# Changing a nanobody against a Fic protein domain

The target was the Filamentation induced by cAMP protein Fic-like C-terminal domain-containing protein from Tissierellales.

Target sequence: MIAKSSEHDGEHDGEHDEIQDITAKLLKFCKEPKTRVEIQEFLEIKSRSYLSQKILRPLIKGELLKLTIPDKPTSKNQKYYSNR

Starting nanobody, numbered sequentially along the chain: QVQLQESGGGLVQAGGSLRLSCAASGRTESINFMGWFRKAPGKEREFVAAISRNGGNQYYADSVKGRFAFSRDNAKNTVYLQMNSLKPEDTAVYYCVAIGVSYSSSSNFTLTVYWGQGTQVTVSS

The predicted pose of the binder on its target:
Amino acid sequence: MIAKSSEHDGEHDGEHDEIQDITAKLLKFCKEPKTRVEIQEFLEIKSRSYLSQKILRPLIKGELLKLTIPDKPTSKNQKYYSNR
Amino acid sequence: QVQLQESGGGLVQAGGSLRLSCAASGRTESINFMGWFRKAPGKEREFVAAISRNGGNQYYADSVKGRFAFSRDNAKNTVYLQMNSLKPEDTAVYYCVAIGVSYSSSSNFTLTVYWGQGTQVTVSS
């Protein structure tokens, strides 16, 4: 239950709502391929490491996001997509 | 920890309708996203529709927008995909997907993706 982080402060509820909202927004946004920078700007996530490790990698591992260049994960031309 | 069970697939003529169901069980309180993907032969799995936990945001692939409608029965932890005006190109195995969020502390979380087994939809011309 998320309530322990606390309905006392809407910002904590907003953080949990943000995680729920982030996954849906990202999948919609990436219906066309997007770069990491475009995703960071869209989601307003400044940390490259946070985005990559906490959001992108789990979704890629779970096959909700795909890479346009899967054999070169660090390619500067890399893009992420959810829909073709 | 979360199990997804799809149902409602079948054979239907072009122009027809089907309603898919996806029932979630197990640790469903962690689910904050549910959606549908589909895989046609020779194609990669593609996004169809998604809904946020509270039902306030619904998302559709352009190819199904206006024809498919998402709905949710909160009491049953079940989502439905009403598919109208079906076309042969909608033929695919349809997969339910859920994303769970597990918090290890107030500021640390893990996302886990859960997939159902799929249900076949075949649209004949």

All structures and effects on binding were computed, not measured.

## Trial 1: F109E/V113Y

Modelling F109E/V113Y suggested much poorer binding, so the starting nanobody remained the working design. Binder Phe109 had packed against target Ile19, Tyr50, Lys54 and Ile55, and Val113 against target Gly62 and Leu64. The variant could not be placed reliably, perhaps because charged glutamate suited a largely nonpolar patch poorly.

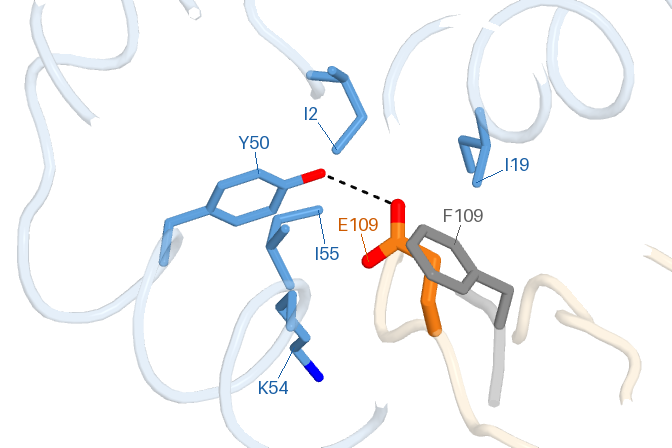
F109E, with the old side chain gray, the new one orange, and target residues including Ile19, Tyr50, Lys54 and Ile55 blue. These views use one predicted model apiece and draw its polar contacts as dashes; the description keeps to bonds found in a majority of the models.

## Trial 2: Y103F/L111F

With Y103F/L111F in place, the nanobody was predicted to bind far worse. Binder Tyr103 had rested on target His16, and Leu111 on target Ile55 and Pro58. No dependable pose emerged to show which ring was responsible.

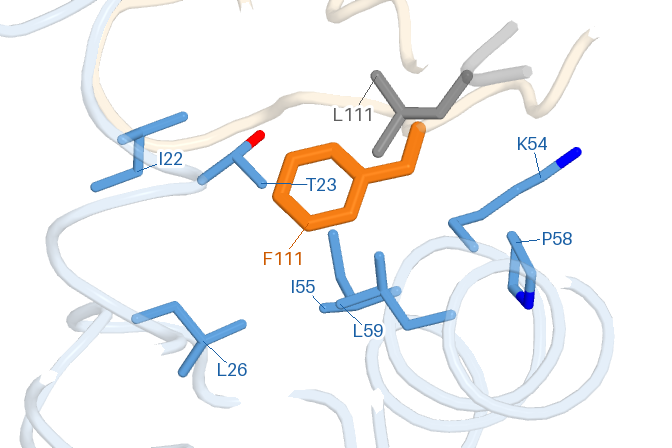
L111F near target Ile55, Pro58 and Leu59.

## Trial 3: Y59L/Y103S

For predicted binding, Y59L/Y103S was detrimental. Binder Tyr59 had covered target Ala24 and Lys28, whereas in the shifted pose Leu59 only grazed target Leu27. Ser103 gave up target His16 and scarcely reached Ile19. Removing two broad rings probably cost useful packing.

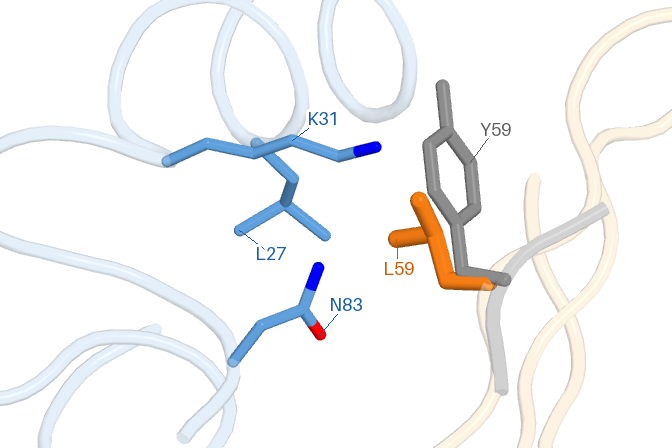
Y59L near target Leu27, Lys31 and Asn83, with the old binder laid onto the new pose.

## Trial 4: I99F/Y103R

Owing to I99F/Y103R, the modelled complex weakened greatly. Binder Ile99 had fitted against target Thr23 and Leu64. Phenylalanine may have crowded that site, or arginine may have been a poor partner for target His16, but the pose was too uncertain to tell.

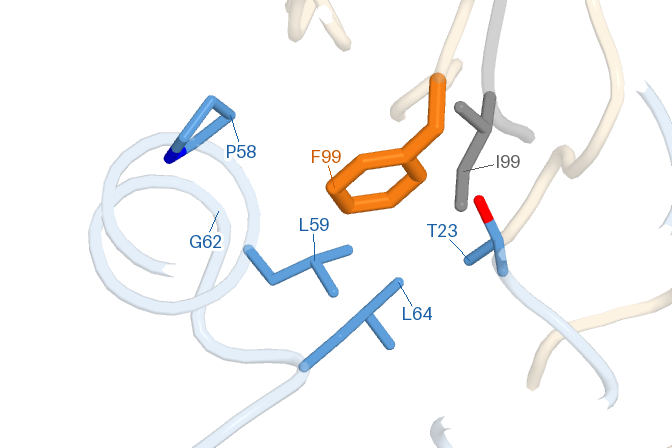
I99F near target Thr23, Leu59 and Leu64.

## Trial 5: N108Q/F109Y

Modelling N108Q/F109Y suggested poorer binding. Lengthening binder Asn108 to glutamine removed a hydrogen bond to target Lys54. Tyr109 still packed against target Ile19 and Lys54 and formed a hydrogen bond to Tyr50, but lost Ile55 and the backbone bond to Lys54. The new bond apparently did not repay these losses.

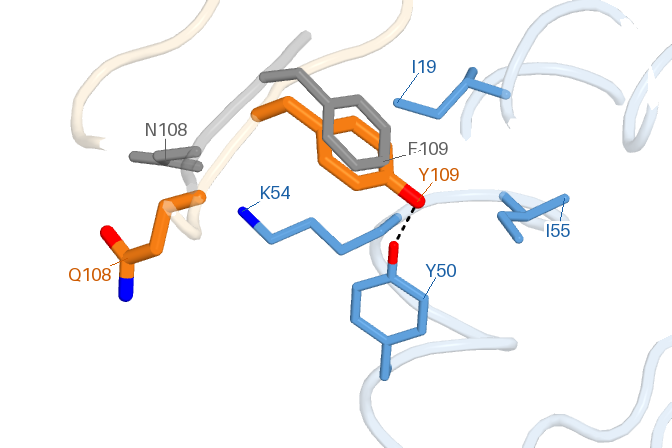
N108Q/F109Y with target Ile19, Tyr50, Lys54 and Ile55.

## Trial 6: Y103Q/L111T

Carrying Y103Q/L111T, the nanobody was expected to bind worse. The pose moved, binder Gln103 found no lasting partner, and Thr111 kept target Pro58 but lost Ile55. These smaller, more polar side chains probably covered the target less well.

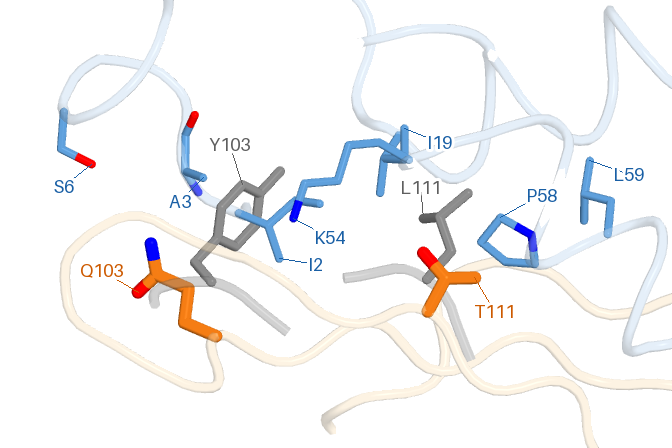
Y103Q/L111T with target Ile19, Lys54, Pro58 and Leu59.

## Trial 7: S52T/Y103F

For predicted binding, S52T/Y103F was strongly beneficial, and this variant became the working design. In a shifted pose, binder Phe103 lay against target His12, Glu15, His16 and Ile19, where tyrosine had engaged only His16. Thr52 packed against target Gln20, whereas serine had lacked a stable contact.

Losing the hydroxyl may have let the ring settle more closely, although threonine's added methyl could also have helped. In hindsight, L111F was the likelier liability in trial 2.

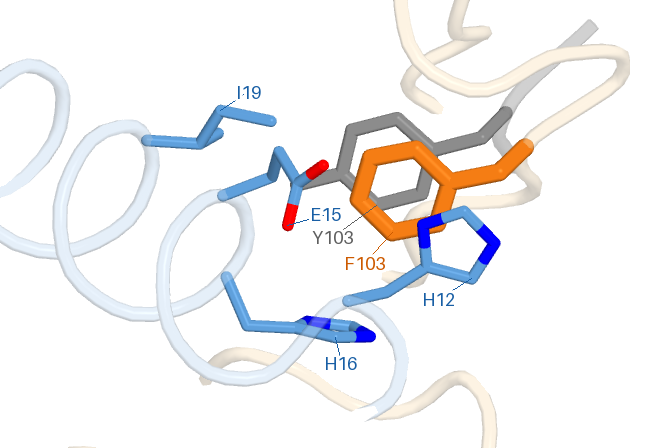
Y103F with target His12, Glu15, His16 and Ile19, the old binder laid onto the new pose.

## Trial 8: N54R/V101I

With N54R/V101I, the modelled complex weakened greatly. Binder position 54 traded a hydrogen bond to target Gln20 for a salt bridge to Asp21, while Ile101 kept target Ile19 and added Gln20. However, the pose shifted and binder Phe33 and Thr52 lost target Gln20, which may have outweighed the gains.

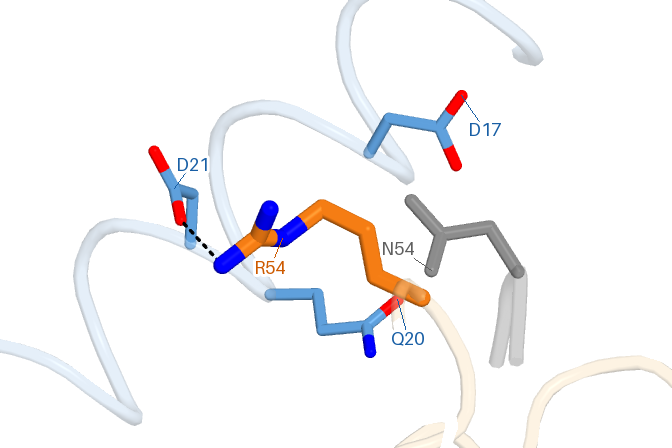
N54R near target Asp17, Gln20 and Asp21.

## Trial 9: I31E/R53W

Modelling I31E/R53W suggested much poorer binding. Binder Arg53 had formed a salt bridge with target Asp13, packed against His16 and bonded through its backbone to Gln20. Tryptophan kept none of this. Binder position 31 was marginal before and after, so losing arginine beside an acidic helix was the likelier cause.

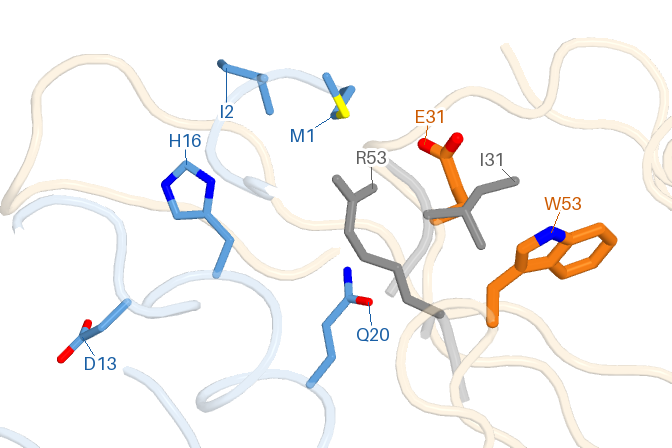
I31E/R53W with target Met1, Asp13, His16 and Gln20.

## Trial 10: N54S/F109Q

With N54S/F109Q in place, the nanobody was predicted to bind far worse. Binder Ser54 lost asparagine's hydrogen bond to target Gln20, and polar Gln109 made none of phenylalanine's contacts. Binder Phe103 also lost most of its packing as the pose moved, suggesting that the damage spread along CDR3, the long third binding loop.

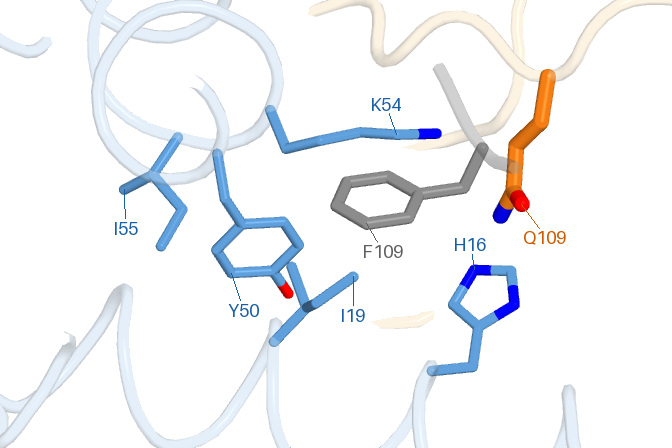
F109Q near target Ile19, Tyr50, Lys54 and Ile55.

## Trial 11: F33V/F103Y

For predicted binding, F33V/F103Y was roughly neutral, and it was not kept. Binder Val33 retained target Gln20 and Ala24 but lost Thr23, while Tyr103 again engaged only target His16. New framework contacts in the shifted pose may have compensated, including a salt bridge from binder Glu46 to target Lys31.

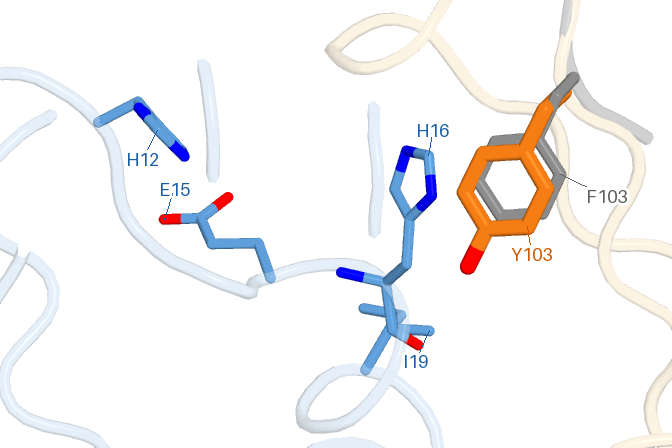
F103Y with target His12, Glu15, His16 and Ile19.

## Trial 12: M34I/R53S

Owing to M34I/R53S, the modelled complex weakened sharply. Binder Ile34 lost methionine's contact with target Met1. Ser53 hydrogen-bonded to target Gln20 but could not replace the salt bridge to Asp13, again suggesting that arginine's charge and reach mattered.

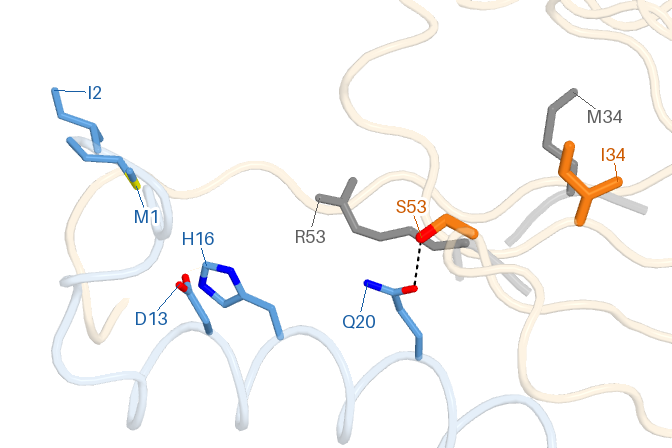
M34I/R53S with target Met1, Asp13, His16 and Gln20.

## Trial 13: M34W/F109M

Modelling M34W/F109M suggested much poorer binding. Binder Trp34 had no stable partner, while Met109 kept packing against target Ile19 and Lys54 but lost Tyr50, Ile55 and the backbone hydrogen bond. A flexible nonpolar chain seemed an incomplete substitute for a flat ring.

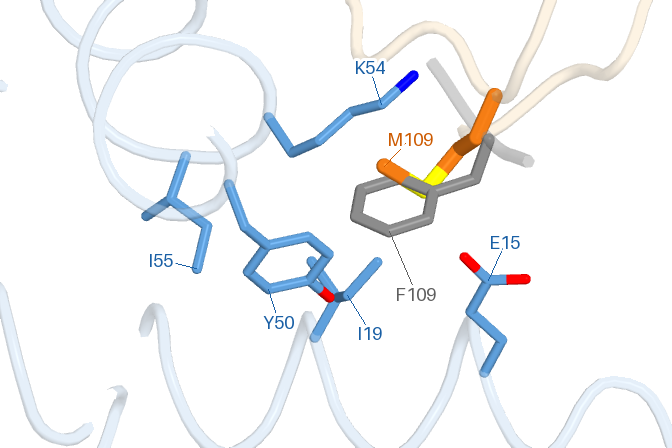
F109M near target Ile19, Tyr50, Lys54 and Ile55.

## Trial 14: E29D/V101A

Carrying E29D/V101A, the nanobody was expected to bind worse. Binder position 29 only skimmed the target with either acid. Shortening binder Val101 to alanine removed its packing against target Ile19, the more plausible source of the loss.

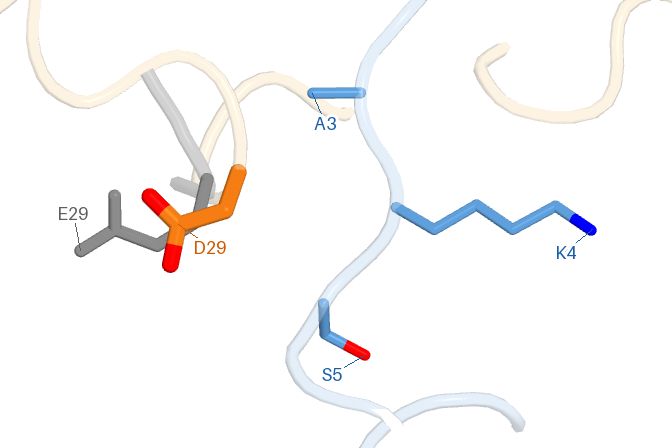
E29D near target Ala3, Lys4 and Ser5.

## Trial 15: N32G/F33V

For predicted binding, N32G/F33V was beneficial, and both changes entered the working design. Binder Gly32 gave up asparagine's hydrogen bonds to target His16, and Val33 lost target Thr23, so local contacts did not explain the gain. Smaller side chains may have permitted the new pose, in which binder Phe37, Glu46 and Phe47 met target Ser82, Lys31 and Leu27, respectively.

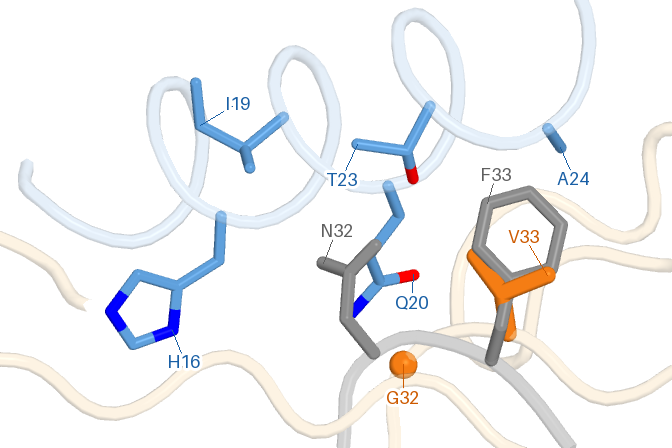
N32G/F33V with target His16, Gln20, Thr23 and Ala24.

## Trial 16: F103D/V113L

With F103D/V113L, the modelled complex weakened greatly. Binder Leu113 kept target Gly62 and Leu64 and added Leu59. Asp103, however, only brushed target His16, where phenylalanine had covered Glu15 and His16. Replacing a ring with a negative charge beside an acidic surface probably did the harm.

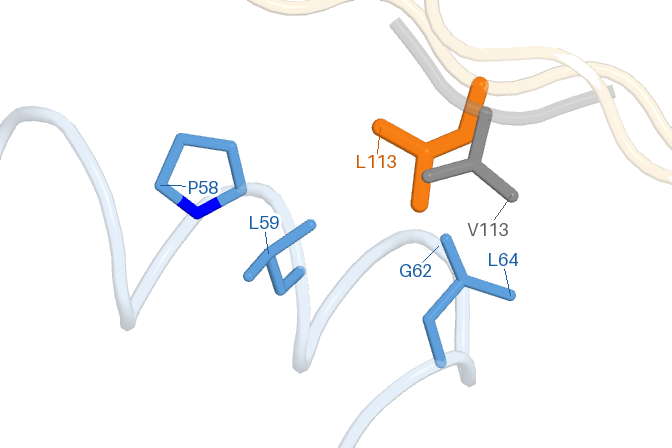
V113L with target Pro58, Leu59, Gly62 and Leu64.

## Trial 17: V33H/S106N

Modelling V33H/S106N suggested better binding, and the working design took both changes. Binder His33 lost target Ala24 but added a backbone hydrogen bond to Gln20, while Asn106 lost serine's backbone bond to target His12. The pose shifted, shedding the framework contacts gained in trial 15 but returning binder Arg53 to target Asp13 and His16, which may explain the improvement.

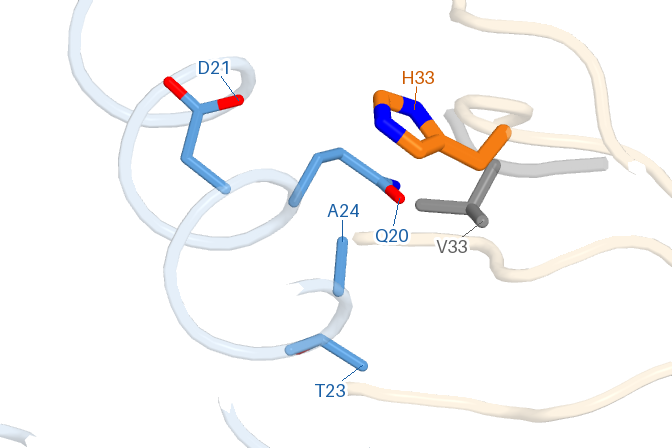
V33H near target Gln20, Asp21, Thr23 and Ala24.

## Trial 18: V97L/F109M

With V97L/F109M in place, the nanobody was predicted to bind far worse, and no trustworthy pose emerged. Binder Val97 had only grazed target Leu64, so suspicion fell mainly on removing the well-packed Phe109, as in trial 13.

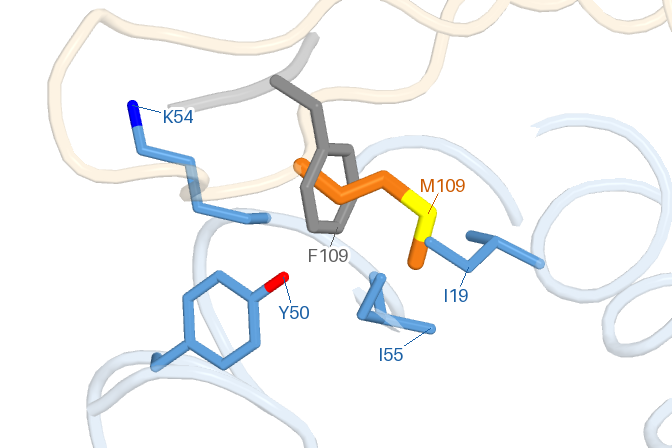
F109M with target Ile19, Tyr50, Lys54 and Ile55.

## Trial 19: S30N/V101I

For predicted binding, S30N/V101I was about neutral, and the working design was retained. Binder position 30 remained peripheral, and Ile101 packed against target His16 and Ile19 just as valine had. This tolerance pointed to N54R as the likelier problem in trial 8, although the surrounding sequence differed.

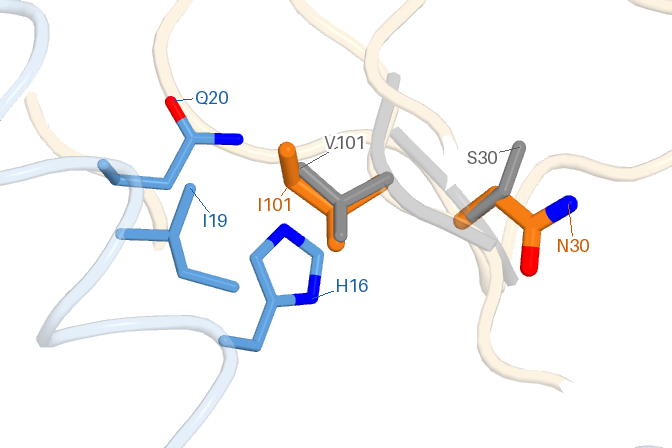
S30N/V101I with target His16, Ile19 and Gln20.

## The final design

The best design overall came from trial 17. It carried N32G/F33H/S52T/Y103F/S106N and was predicted to bind far better than the starting nanobody.

Final sequence: QVQLQESGGGLVQAGGSLRLSCAASGRTESIGHMGWFRKAPGKEREFVAAITRNGGNQYYADSVKGRFAFSRDNAKNTVYLQMNSLKPEDTAVYYCVAIGVSFSSNSNFTLTVYWGQGTQVTVSS

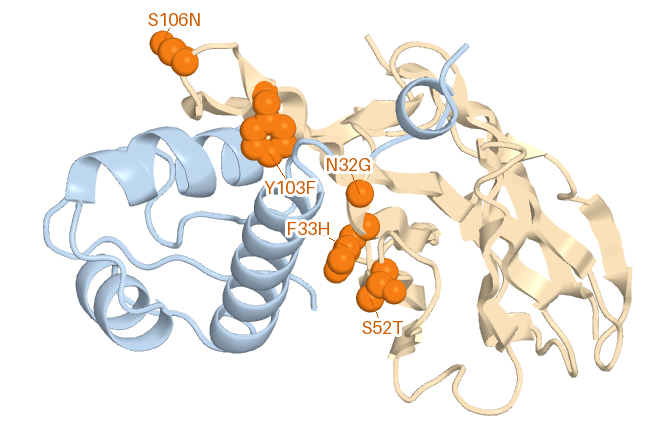
The final complex, with the target pale blue, the binder pale orange and side chains differing from the start as orange spheres.

## What this target wants from a binder

Changes always came in pairs, so preferences at single positions are inferences. The predictions favored a nonpolar CDR3 surface: Phe109 against target Ile19, Tyr50, Lys54 and Ile55; Phe103 against target His12, Glu15, His16 and Ile19; and valine or isoleucine at binder position 101. Binder Ile99, Leu111 and Val113 extended this surface over target Pro58, Leu59 and Leu64, supported by framework Phe37 and Trp115.

Among polar contacts, the predictions favored binder Arg53 facing target Asp13 and Asp17, and a small Gly32 beside His33, whose backbone bonded to target Gln20. Binder Glu44 and Arg45 formed salt bridges with target Lys66 and Glu63 but were never varied.

The predictions disfavored every pair that replaced binder Phe109, Arg53, Asn54, Met34 or Leu111, removed the ring at 103, or shortened 101 to alanine. They generally favored preserving this packing and charge pairing over adding a new contact at their expense.